A two-helix minibinder against cytidine deaminase

The starting design was a 64-residue minibinder whose two helices lay against a cytidine deaminase from Basidiomycota, with the first helix supplying most of the interface. All structures and binding outcomes described here were computed, and none was measured in an experiment.

Target sequence: MAMFKLISGRFLPSYSILQLTRTMTSFTSRISPNERTSLINNAFEAKRGSYSPYSKFPVGAALLTADGTIIKGANIENASYGGTICAERTAIVKAVSEGNRSFVGLAVVTDVASAISPCGMCRQVIREFCALDMPVLLIPGDYPKQPDGEWDSKPGMTEGGVRETTLGDLLPDSFGPEHLDLPRK

Starting design: DEEDFRKFRVASHEFLDIYKEYQDQLRRVDDSDEEGIKEINQEFEENVEAWIDKHSEILKKFLQ

Here is the predicted structure of the unmutated complex.
């Protein structure tokens, strides 16, 4: 259509670019109800791949791409504890190394009967590749929980006892790749 | 439908990648480098045109 070619032509590109950017941004972090269910199920499936003999704390992660593909990861421990890689990082490094860079959701599940947040190192690795407004689903090990008036009244709690948050909420005022591109003296 | 939603979401991510690269290039270029700025603007316009052509069907559905 001629309207879409206006951005490259004589029509005030900055004006059209601003509107287009707003519209595109509003869609980059949307996930469907079916995709939410798929993320949850795949996070549980991913947990089965955990190698956690030292902590006995298996963690599963599922990462959703813009085209609907899910990449799974699980924590892989090491006898030298510093060599351990978390489930979230396992999923991200696998996805990125395979050429996937467009992520719209992340789900994490543990055996604990409450939503457990990612560790600080995982938050920074997620920050490198994922939008600040990307939904992060923190899944309790006893999913789905029934409402009891306590957990379901807390901010960010959703159906089944899943805490829905964003990367920006988990890592406020964070350092990111754009800061390295700022002008320097 | 859900397939159209995913197609538009893919288009959205690709556009924002194009726009982010454009902004990064503008940030790195010397303000006095008029030819460099012109080349950056031209590349962005070409990339946006290619993006429109690639996603024309789904863009029509969502952007009327």
């Amino acid at each position: 259509m001629a309207m879409f070619k206006l951005i490259s032509g004589r029509f005030l590109p900055s004006y059209s670019i601003l509107q287009l950017t707003r519209t595109m941004t509003s869609f980059t972090s949307r996930i469907s109800p079916n995709e939410r269910t798929s993320l949850i199920n795949n996070a549980f499936e991913a947990k089965r791949g955990s190698y956690s003999p030292y902590s006995k704390f298996p963690v599963g992660a599922a990462l959703l791409t813009a085209d609907g593909t899910i990449i799974k990861g699980a924590n892989i421990e090491n006898a030298s504890y510093g060599g351990t890689i978390c489930a979230e990082r396992t999923a991200i490094v696998k996805a990125v190394s395979e050429g996937n860079r467009s992520f719209v959701g992340l789900a994490v599940v543990t055996d604990v009967a409450s939503a457990i947040s990612p560790c600080g190192m995982c938050r920074q690795v997620i920050r490198e590749f994922c939008a600040l407004d990307m939904p992060v689903l923190l899944i309790p090990g006893d999913y789905p929980k029934q409402p009891d008036g306590e957990w379901d009244s807390k901010p960010g709690m959703t159906e089944g006892g899943v805490r829905e948050t964003t990367l920006g909420d988990l890592l406020p005022d964070s350092f990111g790749p754009e800061h390295l591109d700022l002008p320097r003296k | 439908d859900e397939e159209d939603f995913r197609k538009f979401r893919v288009a959205s991510h690709e556009f924002l990648d194009i726009y982010k690269e454009y902004q990064d290039q503008l940030r790195r270029v010397d303000d006095s480098d008029e030819e460099g700025i012109k080349e950056i603007n031209q590349e962005f316009e070409e990339n946006v045109e290619a993006w429109i052509d690639k996603h024309s069907e789904i863009l029509k559905k969502f952007l009327q």

Binder residues F5, F8, S12, F15, L16 and Y19 followed a largely nonpolar helical stretch of the target from I17 to T28, joined by F44, W51, F62 and L63 from the binder's second helix. The binder's R9, V10 and H13 met a neighboring target patch around A66 and V104. Farther along the first helix, D24 sat near target D181.

The first candidate, E2->Y + R9->I, was predicted to bind far worse than the starting design. Binder R9 had formed a salt bridge with target E35 and hydrogen bonds to the backbone of R30 and A66, while binder E2 had bonded to target S32 and N34. Isoleucine cannot replace arginine's polar interactions, a plausible cause, but the new complex was too uncertain to interpret.

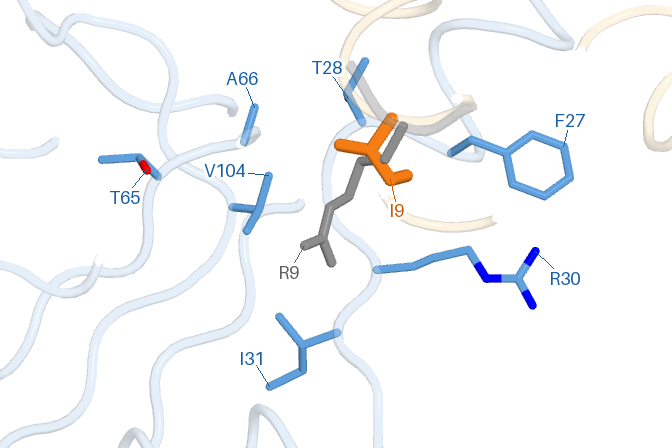
Binder R9->I, with the old side chain gray, the new one orange, and target residues including R30, A66 and V104 blue. Throughout, dashed lines are the polar contacts of just the one model drawn; only those that persist from model to model count as bonds in the text.

With R28->P + E49->F, the prediction stayed about level with the start. Binder position 28 gave up a glancing contact with target D181, and the new phenylalanine lay against target K5 and L6. The added packing brought no net benefit, and neither substitution was kept.

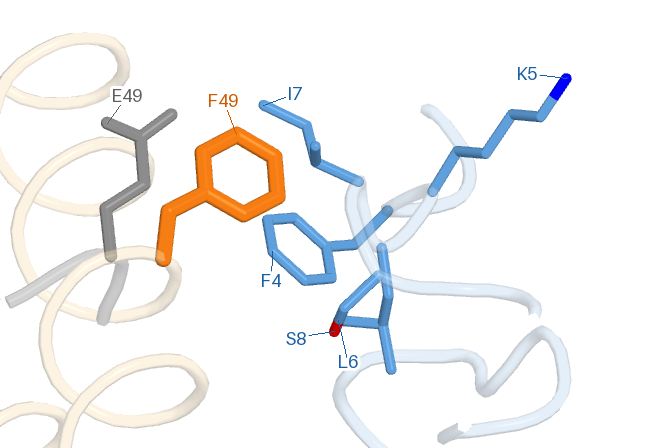
Binder E49->F beside target F4 through S8.

R9->K + F62->L came out far behind the start in the prediction. The binder could not be placed reliably. Lysine keeps the charge but lacks arginine's branched array of hydrogen bond donors, so charge alone may be insufficient here. Removing the binder's F62 ring from target F27 could also have contributed.

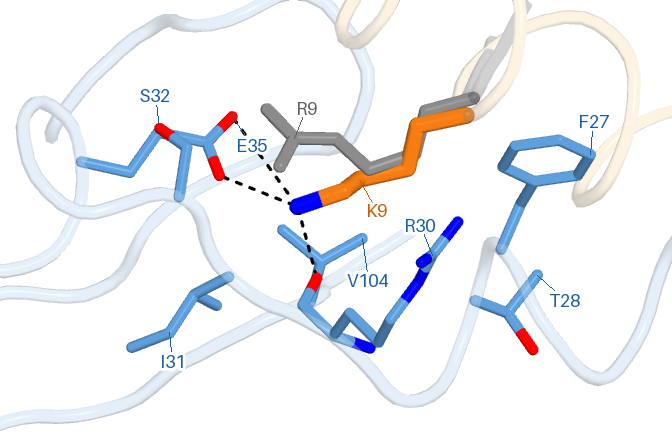
Binder R9->K near target R30, E35 and V104.

D53->W left predicted binding essentially unchanged. Neither aspartate nor tryptophan at this second-helix position made lasting contact with the target, and the starting design remained the best so far.

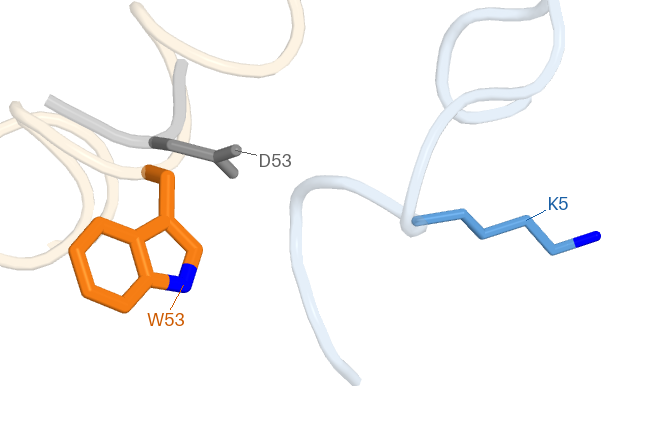
Binder D53->W with target K5.

F15->Y + D24->N was predicted to bind better and became the best design so far. The tyrosine preserved the ring's packing against target L20, T21 and M24 and added a hydrogen bond to T21. The asparagine removed a negative charge beside target D181, probably easing repulsion. Either change could have accounted for the gain.

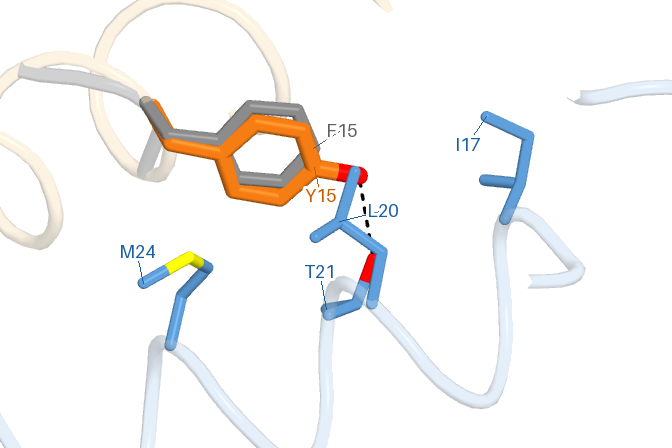
Binder F15->Y among target I17, L20, T21 and M24.

Added to that design, H13->F came out ahead in the prediction and was carried forward. Phenylalanine lost the histidine's hydrogen bond to the backbone of target T28 but still rested against T28, A66, S102 and V104. A nonpolar ring apparently suited the methyl groups of this patch well enough to outweigh the lost bond.

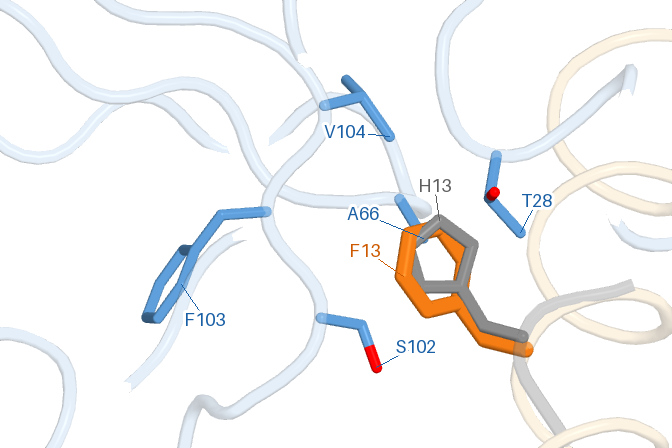
Binder H13->F among target T28, A66, S102 and V104.

F13->N was predicted to bind far worse than the best design so far. Asparagine restored the backbone hydrogen bond to target T28 and made another to S102, yet it no longer packed against V104. Binder L16 and F62 also lost contact with target M24 and F27, respectively. Taken together, the residues tried at position 13 suggested that covering this patch with a ring mattered more than hydrogen bonding to it.

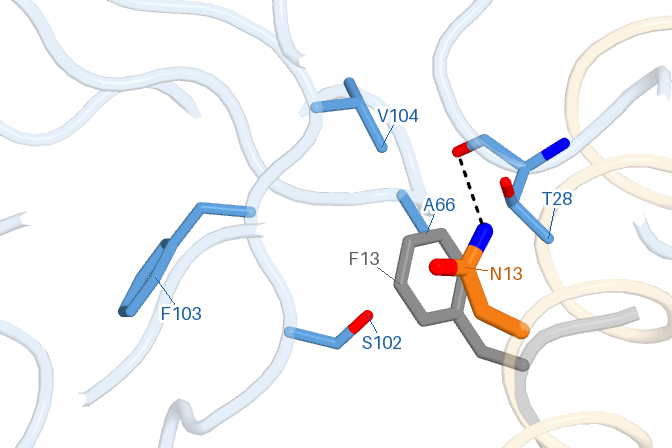
Binder F13->N among target T28, A66, S102 and V104.

The candidate E45->Q + E49->D made no appreciable difference to the prediction and was not retained. Glutamine bonded to the backbone of target L6, where the glutamate had held no stable contact, and binder position 49 went from grazing target L6 to grazing S8. A peripheral hydrogen bond may do little more than replace one with water.

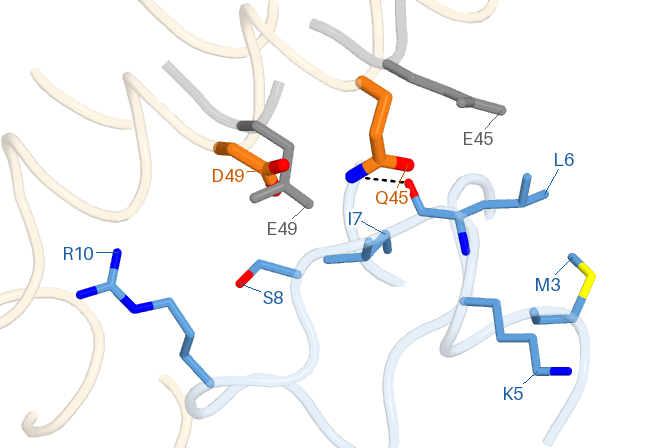
Binder E45->Q + E49->D near target K5, L6, I7 and S8.

On its own, E49->D also ran level with the best design so far in the prediction. The shorter acid exchanged a faint contact with target L6 for one with K5, consistent with a position that contributed little.

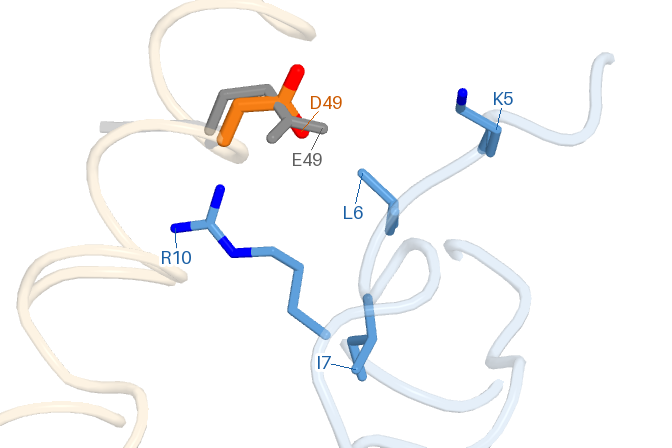
Binder E49->D near target K5, L6, I7 and R10.

S12->F + K60->F fell far behind in the prediction. The binder's small S12 had fitted against target M24. Phenylalanine there reached F27 as well, but the binder shifted and its F13 came away from target T28, which suggested crowding. Binder position 60 also lost its contact with target F11, so the cost could not be assigned to one substitution.

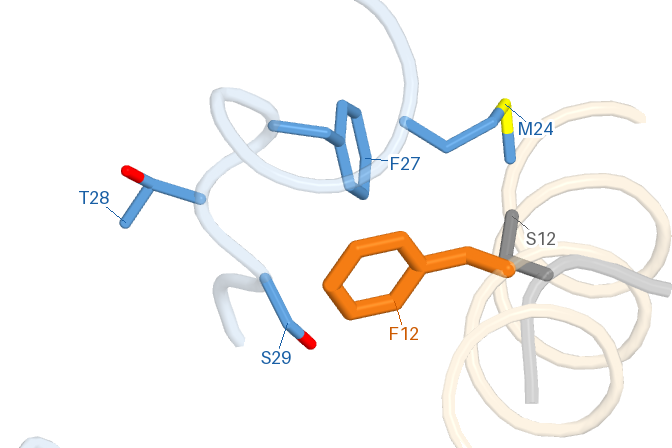
Binder S12->F beside target M24, F27, T28 and S29.

For F8->M + Y15->F, predicted binding was about the same, and binder F8 and Y15 stayed. Methionine covered target M24 and F27 as the ring had, while position 15 kept its packing without the hydrogen bond to target T21. This hinted that the hydroxyl was dispensable and that D24->N had mattered in the earlier gain, although the accompanying methionine prevented a clean comparison.

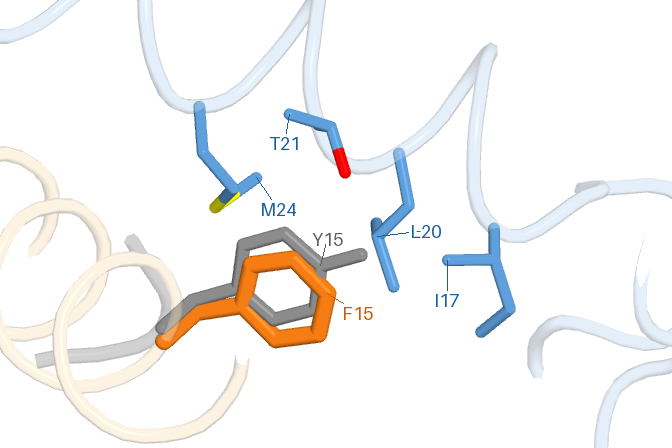
Binder Y15->F among target I17, L20, T21 and M24.

E45->Q alone came out neither ahead nor behind in the prediction and was set aside. This time the glutamine only brushed target I7, so its earlier hydrogen bond to target L6 did not appear to be a dependable feature.

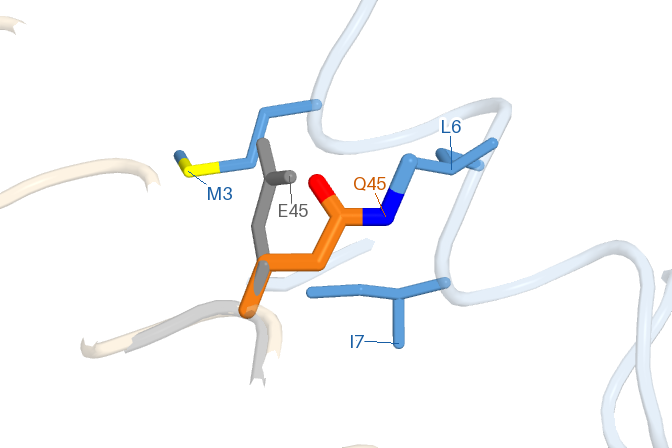
Binder E45->Q near target M3, L6 and I7.

Y22->W + V48->L was predicted to bind better, and both substitutions joined the best design so far. Neither original residue had engaged the target consistently. Leucine, longer than valine by one carbon, now packed against target I7, while tryptophan lightly touched target M3 and I17. Extending the nonpolar interface probably helped, though the two changes were not tested separately.

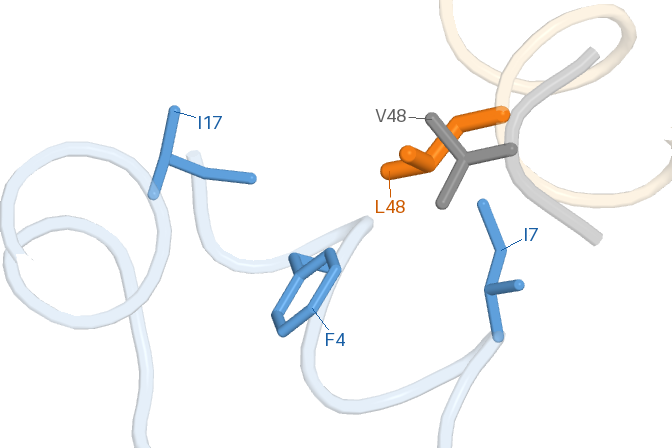
Binder V48->L near target F4, I7 and I17.

Against that design, V10->H + S12->R was predicted to bind far worse. Histidine kept the valine's contact with target D67 but lost A66. Arginine bonded to the backbone of target M24 and F27, yet binder F5 and F62 came away from target F27, and binder F13 from target T28. A large residue at position 12 again seemed to displace its neighbors, although the histidine may have shared the blame.

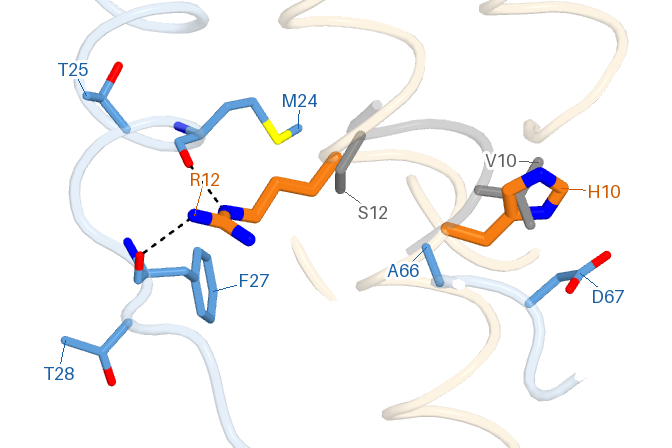
Binder V10->H + S12->R near target M24, F27, T28, A66 and D67.

L48->W + Q64->D came out behind the best design so far in the prediction. Tryptophan reached target I17 and L20 in addition to I7, and the binder's terminal residue had no regular target partner before or after. These contacts did not explain the decline.

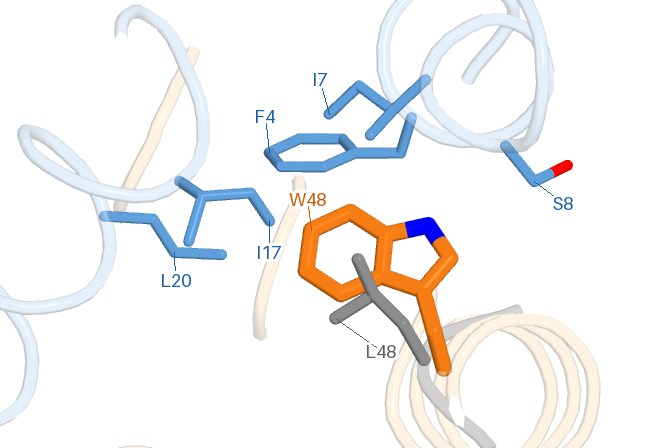
Binder L48->W near target I7, I17 and L20.

With L16->Y + N41->M, the design was predicted to bind worse. Binder L16 had covered target M24 and T25, whereas tyrosine kept only T25. Methionine made a new contact with target F4, but binder R28 lost a salt bridge to target D181. Poorer packing at position 16 was one possible cause, and neither substitution was kept.

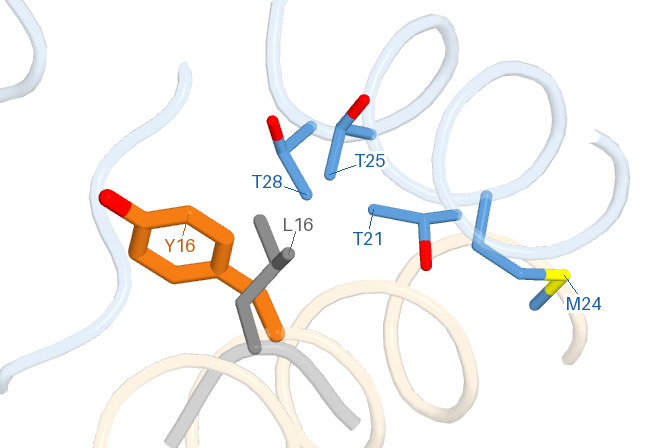
Binder L16->Y beside target T21, M24, T25 and T28.

The best design overall carried H13->F + F15->Y + Y22->W + D24->N + V48->L. It was predicted to bind far better than the start, with a confidently modelled interface.

Final design: DEEDFRKFRVASFEYLDIYKEWQNQLRRVDDSDEEGIKEINQEFEENLEAWIDKHSEILKKFLQ

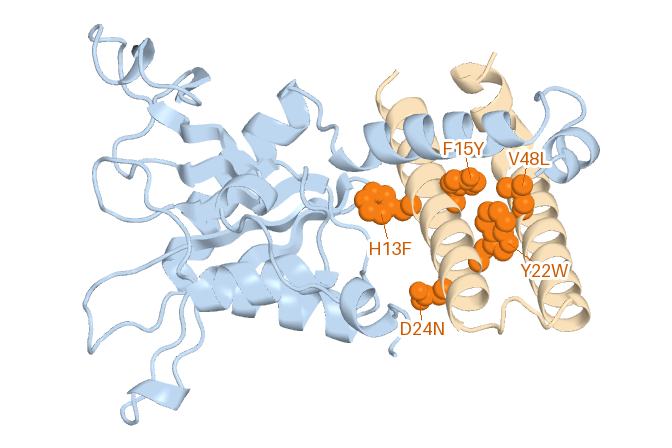
The final complex, with the target pale blue, the binder pale orange, and side chains that differ from the start as orange spheres.

The predictions favored a largely nonpolar binder face along target I17 to T28, supplied by F5, F8, Y15, L16 and Y19 and backed by F44, W51, F62 and L63. At binder position 13, phenylalanine suited the patch around target A66 and V104 better than histidine, and far better than asparagine. The other preferences were inferred from paired substitutions: arginine at binder position 9 to engage target E35 and the nearby backbone, a small residue at 12, a neutral one at 24 beside target D181, and leucine at 48 against target I7 together with tryptophan at 22. Changes at binder positions 45, 49 and 53 offered little. The predictions argued against replacing binder R9, placing a small polar residue at 13, or putting larger side chains in place of S12, L16 or L48, even when they made new contacts.